# Shaping a nanobody against a Sel1 repeat protein

The target was a Sel1 repeat family protein from Streptomyces, possibly a single domain of it. Its binding site spanned several helices and a loop, with a hydrophobic patch bordered by polar and charged residues.

Target sequence: MSVPATPDAALWRLVRAAYDDGHPISMQDAARAAELGYVQGMVVYGIGLGNVGRDAEAEGWLRRSITHGDPMGSVALGTLYLDRGDLDEAERVIRPVAESGNAGAKEALAEIRQRRAARR

Starting nanobody: QVQLVESGGGLVQAGGSLRLSCAASRSTSGLYYMGWYRQAPGKQRELVADINFFGLVNYADSVKGRFTIARDNAKNTAYLQMNSLKPEDTAVYYCNARGFRRSSKDLWGQGTQVTVSS

Backbone model:
Amino acid sequence: MSVPATPDAALWRLVRAAYDDGHPISMQDAARAAELGYVQGMVVYGIGLGNVGRDAEAEGWLRRSITHGDPMGSVALGTLYLDRGDLDEAERVIRPVAESGNAGAKEALAEIRQRRAARR
Amino acid sequence: QVQLVESGGGLVQAGGSLRLSCAASRSTSGLYYMGWYRQAPGKQRELVADINFFGLVNYADSVKGRFTIARDNAKNTAYLQMNSLKPEDTAVYYCNARGFRRSSKDLWGQGTQVTVSS
């Protein structure tokens, strides 16, 4: 797990407060946190990019967060795929996290399966 | 069934401040985004500000620097602090919530009148 060589302690506290408790953070500060390698910043920024329609950039950051083991990155990426109708990709990302017990991932997996069944 | 309970609003002189609150009756996945839209007579409803579950804020250009949105996830509540109010901020303000998915159904509050006198 990589950590920036010169951590920004104030930015770290800001991104943790946002990630853990929903305290306000700007898109600019989320981007800085992601660019410095903070995994929670990658998740927050990636989600923000998806919200404003920058899906390819969102996917890139969320994929990076997953390589560092963040289950919220998997839930967010899987939901992005699900919103686009990419059921195969959504399931590949969501299934391992759902099987480990994550409630959001279980909900997403159930919807993926429901939509597959409805297509049949 | 989740209800959005709004409070705040009212009449204020230009330059004044108001704080709006919006509390959901319970926690659900439909509260991923919380925020406010506003509608003045004869105009389309427009986004004022929203904040997602992880604190990422978004503001309309017309309110940047004057309005601040925040949320308290433990209380399922969002707050909109409105400073340096102008007559053009006069509108009905509607609390809004929606889930993470783009297809999720919006939840709307009943709206509260904000009137800014010159």

Numbering is sequential along each chain rather than by an antibody scheme, and residues belong to the nanobody unless marked as the target's. Initially, CDR2 lay against the target's loop at P24 and I25 and its hydrophobic patch around V44 and I47, while CDR3 reached the target's acidic D55, D83 and E111. All structures here, and every gain, loss or tie, were computed rather than measured.

## 1. S29A/L56W/V57A

In the starting design, S29 grazed target E107, and L56 nestled against target I25, M27, V44 and G48. V57 rested on target P24 and shared a backbone hydrogen bond with target I25. The variant was a far poorer predicted binder, with no reliable pose. Tryptophan may have been too bulky at 56, though it was not tested alone.

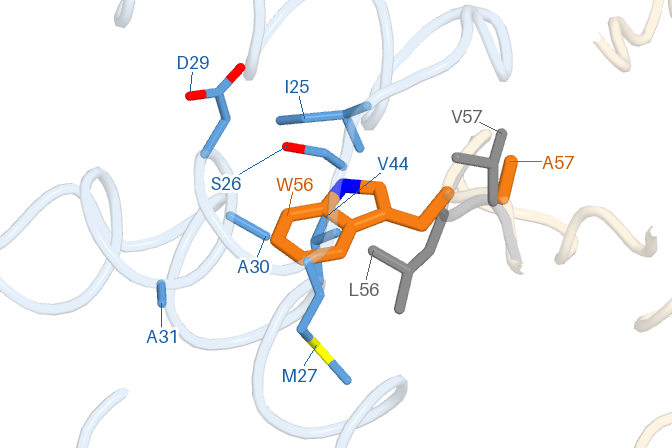
L56W/V57A laid onto the earlier pose near target I25, M27 and V44, with old side chains gray, new ones orange and target residues blue. Only one of the repeated predictions is pictured each time, with dashes for its possible hydrogen bonds; only those that persist from model to model count as bonds in the text.

## 2. T28I/V57T

T28 in CDR1 had no lasting contact, whereas V57 lay along the target's loop. This pair ranked worse and could not be placed with confidence. Threonine is shaped like valine but more polar; without a pose, neither replacement could be singled out.

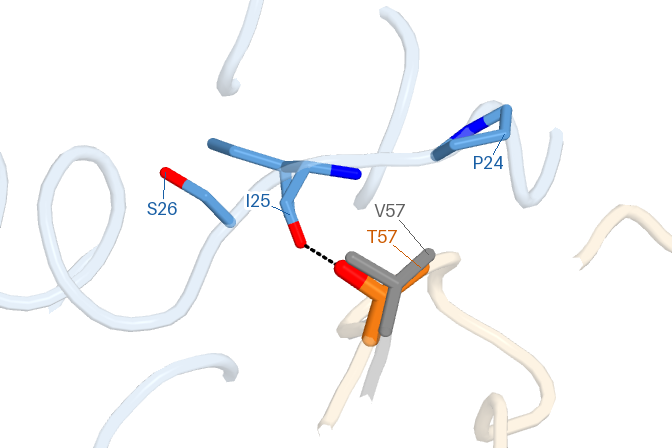
V57T beside target P24, I25 and S26.

## 3. L56V/R98H

These replacements shortened L56, on the hydrophobic patch, and R98, which brushed target N51. Together they were expected to reduce affinity sharply. No dependable binding geometry emerged, leaving the cause unexplained.

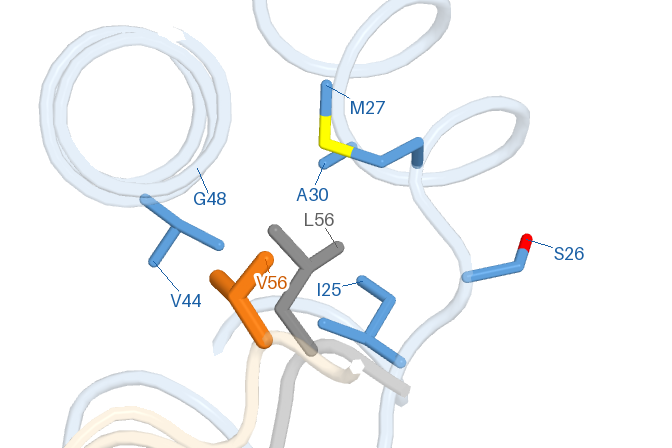
L56V among target I25, M27, V44 and G48.

## 4. L56M/F100K

Both original residues made hydrophobic contacts, L56 around target V44 and F100 with target I47, A76 and T79. The variant ranked far worse, and its placement was uncertain. Putting a charged lysine where a ring had covered largely nonpolar surface was plausibly costly, although the flexible methionine may have contributed.

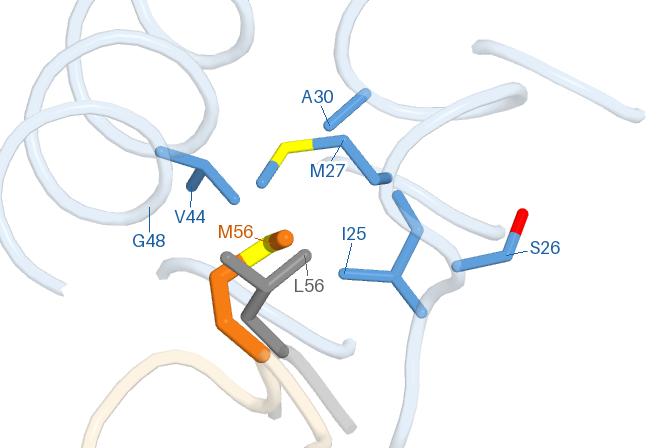
L56M near target I25, M27, V44 and G48.

## 5. F54L/V57T

The ring of F54 sat against target Y19, V44, I47 and M72, while V57 met target P24. A much poorer predicted binder resulted, lacking a trustworthy pose. Both replacements were chemically modest, and there were no contacts to explain the drop.

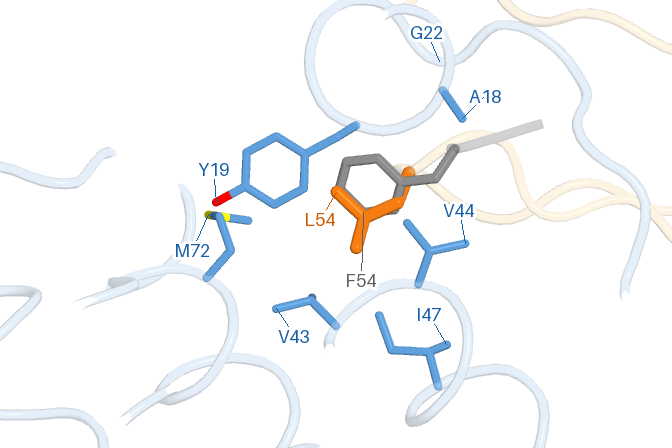
F54L amid target Y19, V44, I47 and M72.

## 6. N52T/L56V/D106S

N52 only skimmed target I47, L56 occupied the hydrophobic patch, and D106 had no steady partner on the target. This variant ranked far better and became the best design so far, carrying all three replacements forward.

T52 now pressed against target I47 and N51, and V56 kept target M27, V44 and G48 while giving up target I25. D50 took over from Y33 in hydrogen bonding to target N51, and Y32 left target I47. Threonine's methyl group may have tightened the fit. L56V had also appeared in the third variant, so the accompanying replacements evidently mattered.

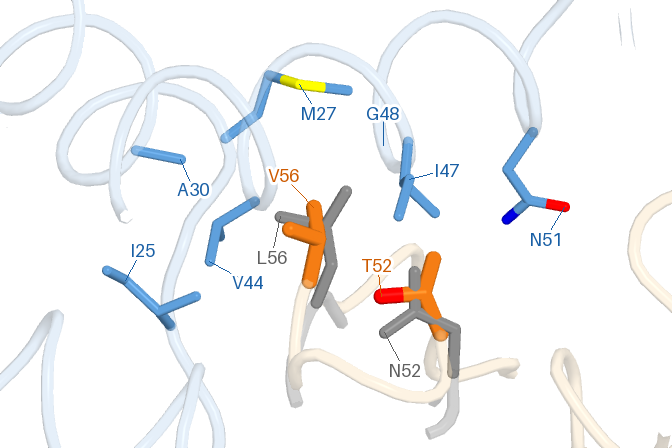
N52T/L56V with target M27, V44, I47, G48 and N51.

## 7. I51T/S103A

I51 leaned on target P24, and S103 made glancing contact with target D83. The pair was expected to reduce affinity relative to variant 6. T51 had no persistent contact, while A103 remained as peripheral as serine, suggesting that the cost lay in losing isoleucine's hydrophobic contact with the proline ring.

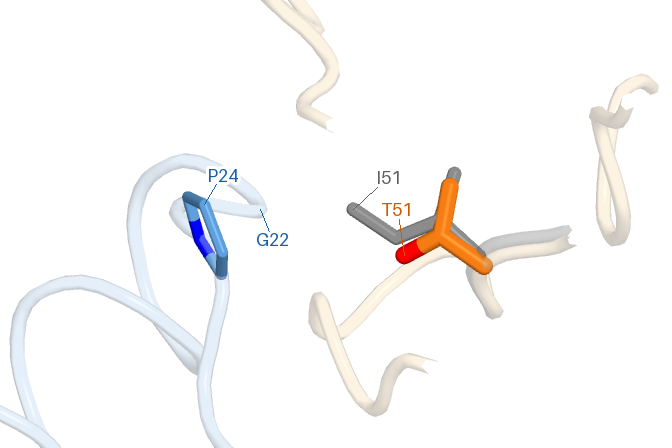
I51T near target G22 and P24.

## 8. S29R/G55A

S29 lay at the edge of the site by target E107, and G55 formed a backbone hydrogen bond with target I25. The variant ranked far worse, without a credible pose. Glycine permits close approaches and unusual backbone angles, so even alanine's methyl group may have disturbed this pairing.

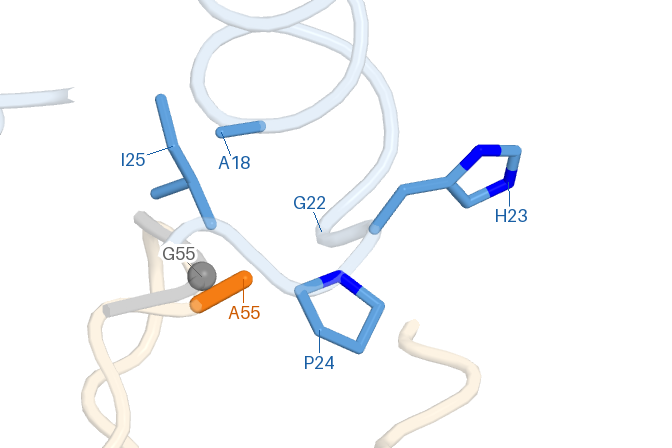
G55A beside target G22, H23, P24 and I25.

## 9. F54P/V57S

In the best design so far, F54 touched target Y19, V43, V44, I47 and M72, and V57 covered target P24. Replacing both gave a far poorer predicted binder.

P54 no longer reached target Y19 or V43. S57 kept the backbone hydrogen bond but lost target P24, and framework N73 let go of target D21. The smaller side chains probably left too much hydrophobic surface uncovered.

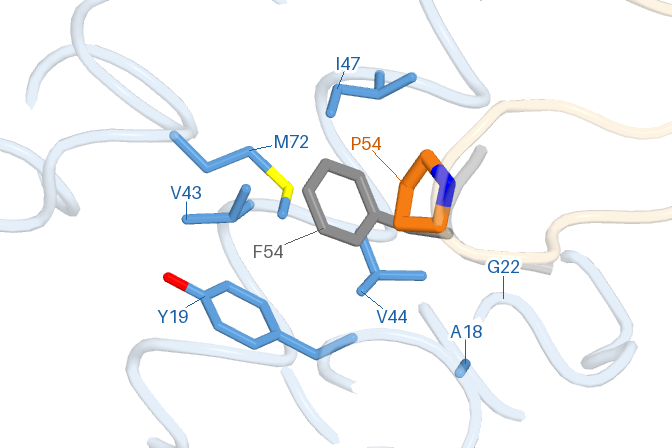
F54P with target Y19, V43, V44, I47 and M72.

## 10. S29G/T52F/F54L

S29 was a marginal neighbor of target E107, T52 met target I47 and N51, and F54 sat in the hydrophobic patch. A large reduction in affinity was predicted.

G29 had no steady contact, F52 kept threonine's partners, and L54 retained only target Y19 and I47. Framework R71 and N73 lost target G22 and D21, respectively. One reading is that the large ring at 52 nudged the nanobody out of position.

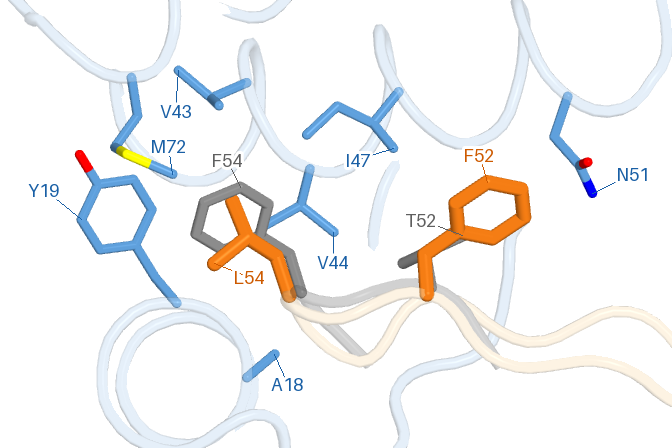
T52F/F54L near target Y19, V44, I47 and N51.

## 11. I51G/V57S/F100S

I51 and V57 both contacted target P24, while F100 lay against target I47, V75 and T79. This combination ranked far worse and yielded no convincing pose. Every replacement removed a hydrophobic side chain from the interface, so the losses probably added up.

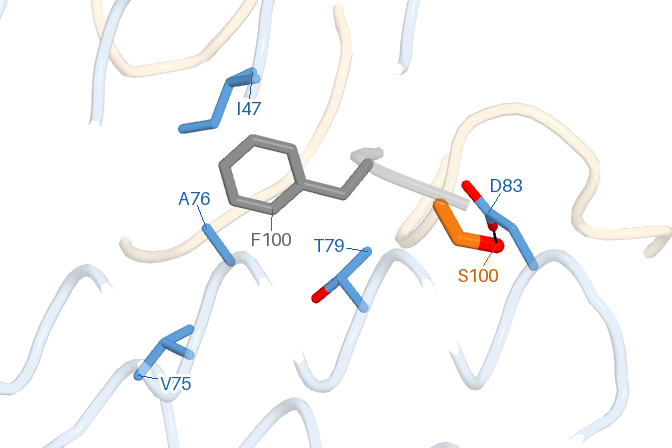
F100S beside target I47, V75, A76 and T79.

## 12. G55Q/R98Y

G55 paired with the backbone of target I25, and R98 now hydrogen bonded to target N51. The variant was a much poorer predicted binder whose position stayed unresolved. Glutamine may have crowded the target's loop, though removing the arginine could also have hurt.

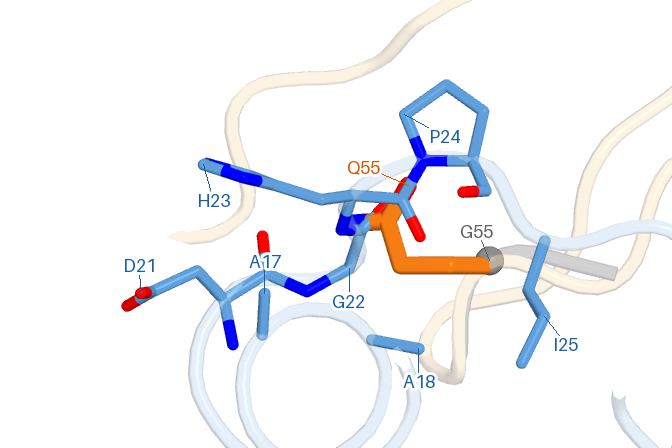
G55Q laid onto the earlier pose, near target A18, G22, P24 and I25.

## 13. N58E/R102T

N58 lightly touched target V52. R102 formed a salt bridge with target D55, hydrogen bonded to the backbone of target G50, and used its own backbone to bond with target D83. These replacements were expected to reduce affinity greatly.

E58 stayed marginal, and T102 merely grazed target T79 and R115. R101 took over target G50 and D55, abandoning its salt bridge with target E111. One arginine apparently could not do the work of two, and the added glutamate may have suited this acidic site poorly.

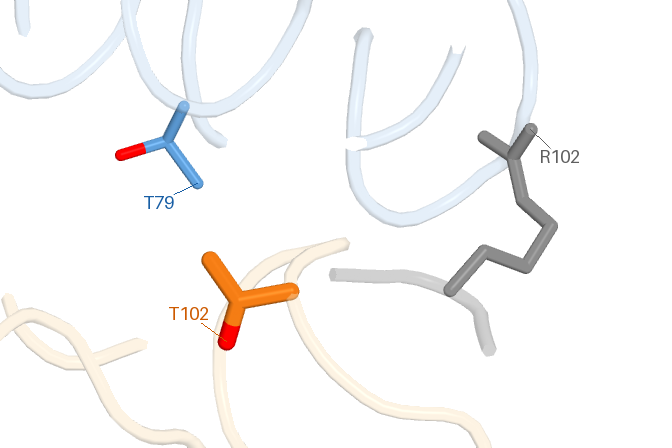
R102T near target T79, with the old binder laid onto the new pose.

## 14. F54L/K105D

F54 still spanned target Y19, V43, V44, I47 and M72, whereas K105 had no regular contact. The result was a better predicted binder, and both replacements joined the best design so far.

L54 held target Y19, V44 and I47, while neighboring F53 picked up target I47 and M72. R101 moved away from target D83 and the like-charged target R115, and N73 lost some contact with target D21. Leucine may have made room for F53, or the charge reversal may have adjusted CDR3. Given variants 5 and 10, leucine seemed acceptable at 54 in suitable company.

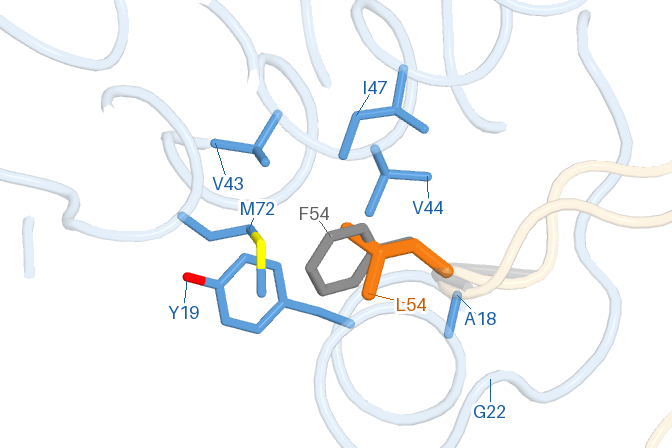
F54L among target Y19, V43, V44, I47 and M72.

## 15. Y33F/F53Y

This variant removed a hydroxyl from Y33, beside target N51, and added one to F53, on target I47 and M72. It ranked about level with variant 14 and was not kept.

F33 touched both target I47 and N51, but Y53 only brushed target G22, and R102 lost some contact with target D83. The gain at one ring may have offset the loss at the other.

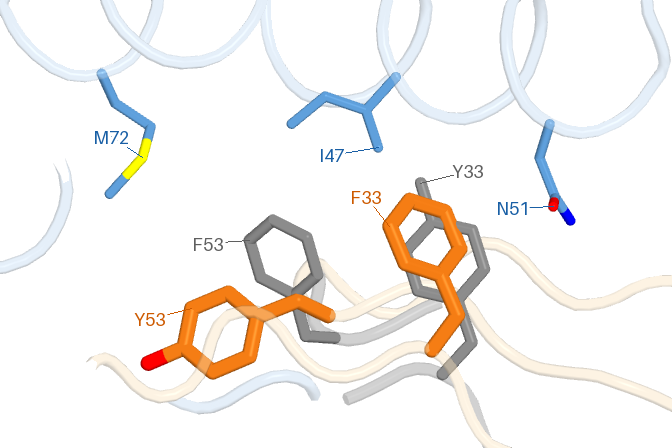
Y33F/F53Y with target I47, N51 and M72.

## 16. T52N/V57T

T52, against target I47 and N51, reverted to asparagine, while V57, on target P24, became threonine. Predicted affinity fell steeply, and no reliable pose remained. Asparagine had made little contact in the starting design, so the drop was consistent with a useful role for T52, without isolating it.

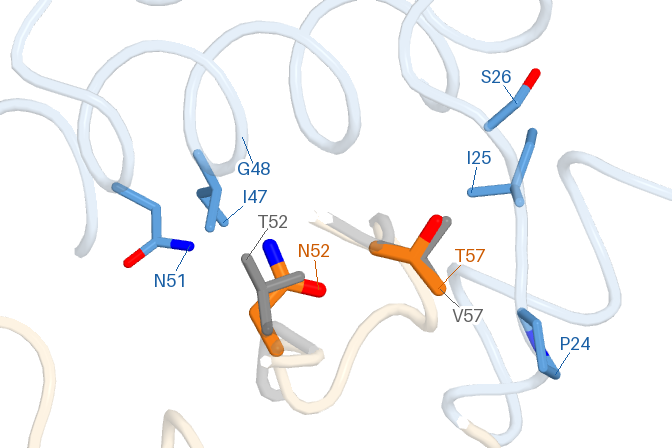
T52N/V57T laid onto the earlier pose, near target P24, I25, I47 and N51.

## 17. G55F/V56Y

Aromatic residues replaced G55, the backbone partner of target I25, and V56, which fitted against target M27, V44 and G48. The variant ranked far worse and could not be confidently positioned. There was probably no room for two rings where the chains ran so close.

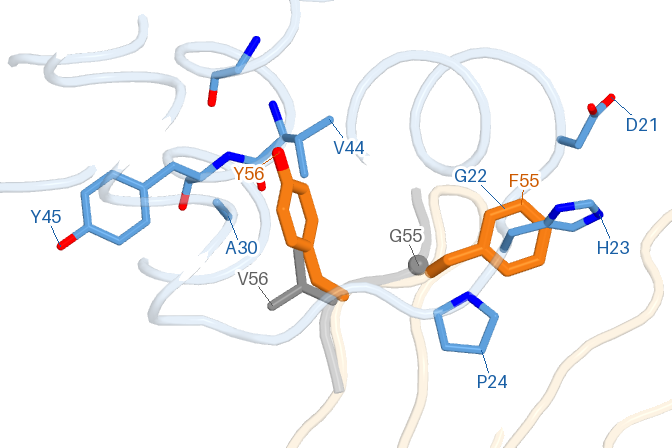
G55F/V56Y laid onto the earlier pose, among target G22, P24, V44 and Y45.

## 18. V56W/R102E

V56 sat on the hydrophobic patch, and R102 engaged target G50, D55 and D83. This pair produced a far poorer predicted binder with no well-defined pose. Either replacement could have been responsible: tryptophan by crowding the patch, or glutamate by repelling the target's aspartates.

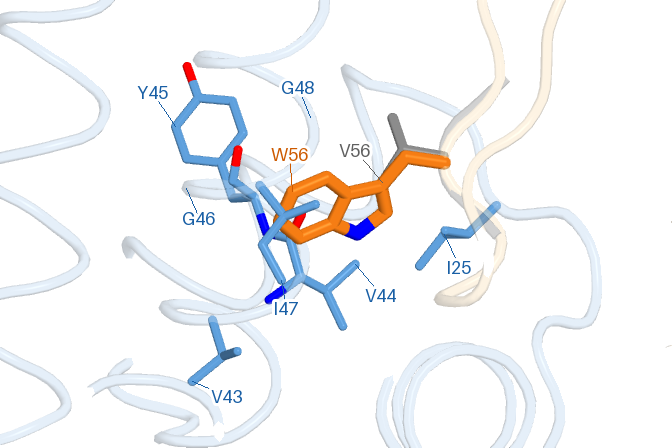
V56W laid onto the earlier pose, beside target I25, V44, I47 and G48.

## 19. V57T/S103D

V57 contacted target P24 and I25, and S103 by now hydrogen bonded to target E111. The replacements were expected to enhance affinity, and both were kept.

T57 preserved valine's contacts, including the backbone hydrogen bond. D103 formed a salt bridge with target R115, although R101 again came close to that positive charge. Because V57T had featured in three poorer variants, the salt bridge was the likelier source of the gain, though S103D was never tried alone.

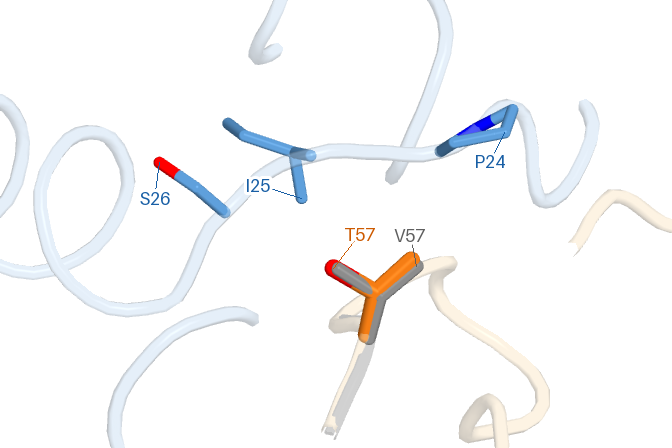
V57T next to target P24, I25 and S26.

## What this target wants from a binder

Variant 19 was the best overall. Carrying N52T/F54L/L56V/V57T/S103D/K105D/D106S, it ranked far better than the starting nanobody and had a confidently predicted interface.

Final nanobody: QVQLVESGGGLVQAGGSLRLSCAASRSTSGLYYMGWYRQAPGKQRELVADITFLGVTNYADSVKGRFTIARDNAKNTAYLQMNSLKPEDTAVYYCNARGFRRDSDSLWGQGTQVTVSS

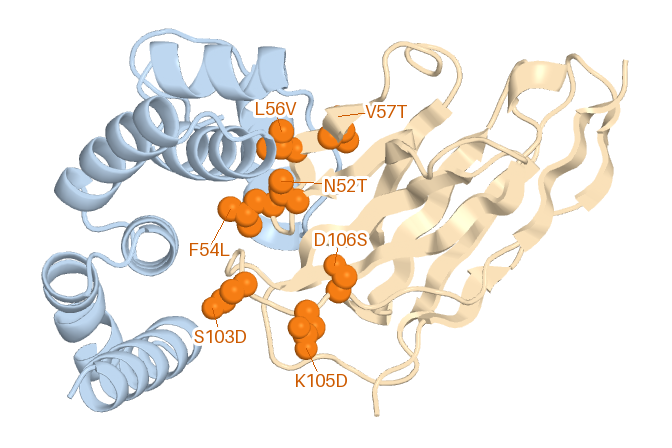
The whole final complex, with the target pale blue, the binder pale orange and side chains that differ from the start as orange spheres.

The predictions favored a closely fitted CDR2, with G55 and residue 57 hydrogen bonding to the backbone of target I25. Target P24 was best covered by isoleucine at 51 and a branched valine or threonine at 57. The hydrophobic patch suited compact threonine at 52 and valine at 56, phenylalanine at 53, and leucine or phenylalanine at 54, depending on the other replacements.

In CDR3, the predictions favored a hydrophobic F100 over target I47 and T79, followed by charges matched to their neighbors: R102 for target D55 and D103 for target R115. R98, together with D50 from CDR2, supplied hydrogen bonds to target N51.

They argued against any side chain at 55, large rings at 52 or 56, proline at 54, and stripping hydrophobic contact from 51 or 100 or positive charge from 102. Since every variant combined replacements, these preferences remain inferences about each position.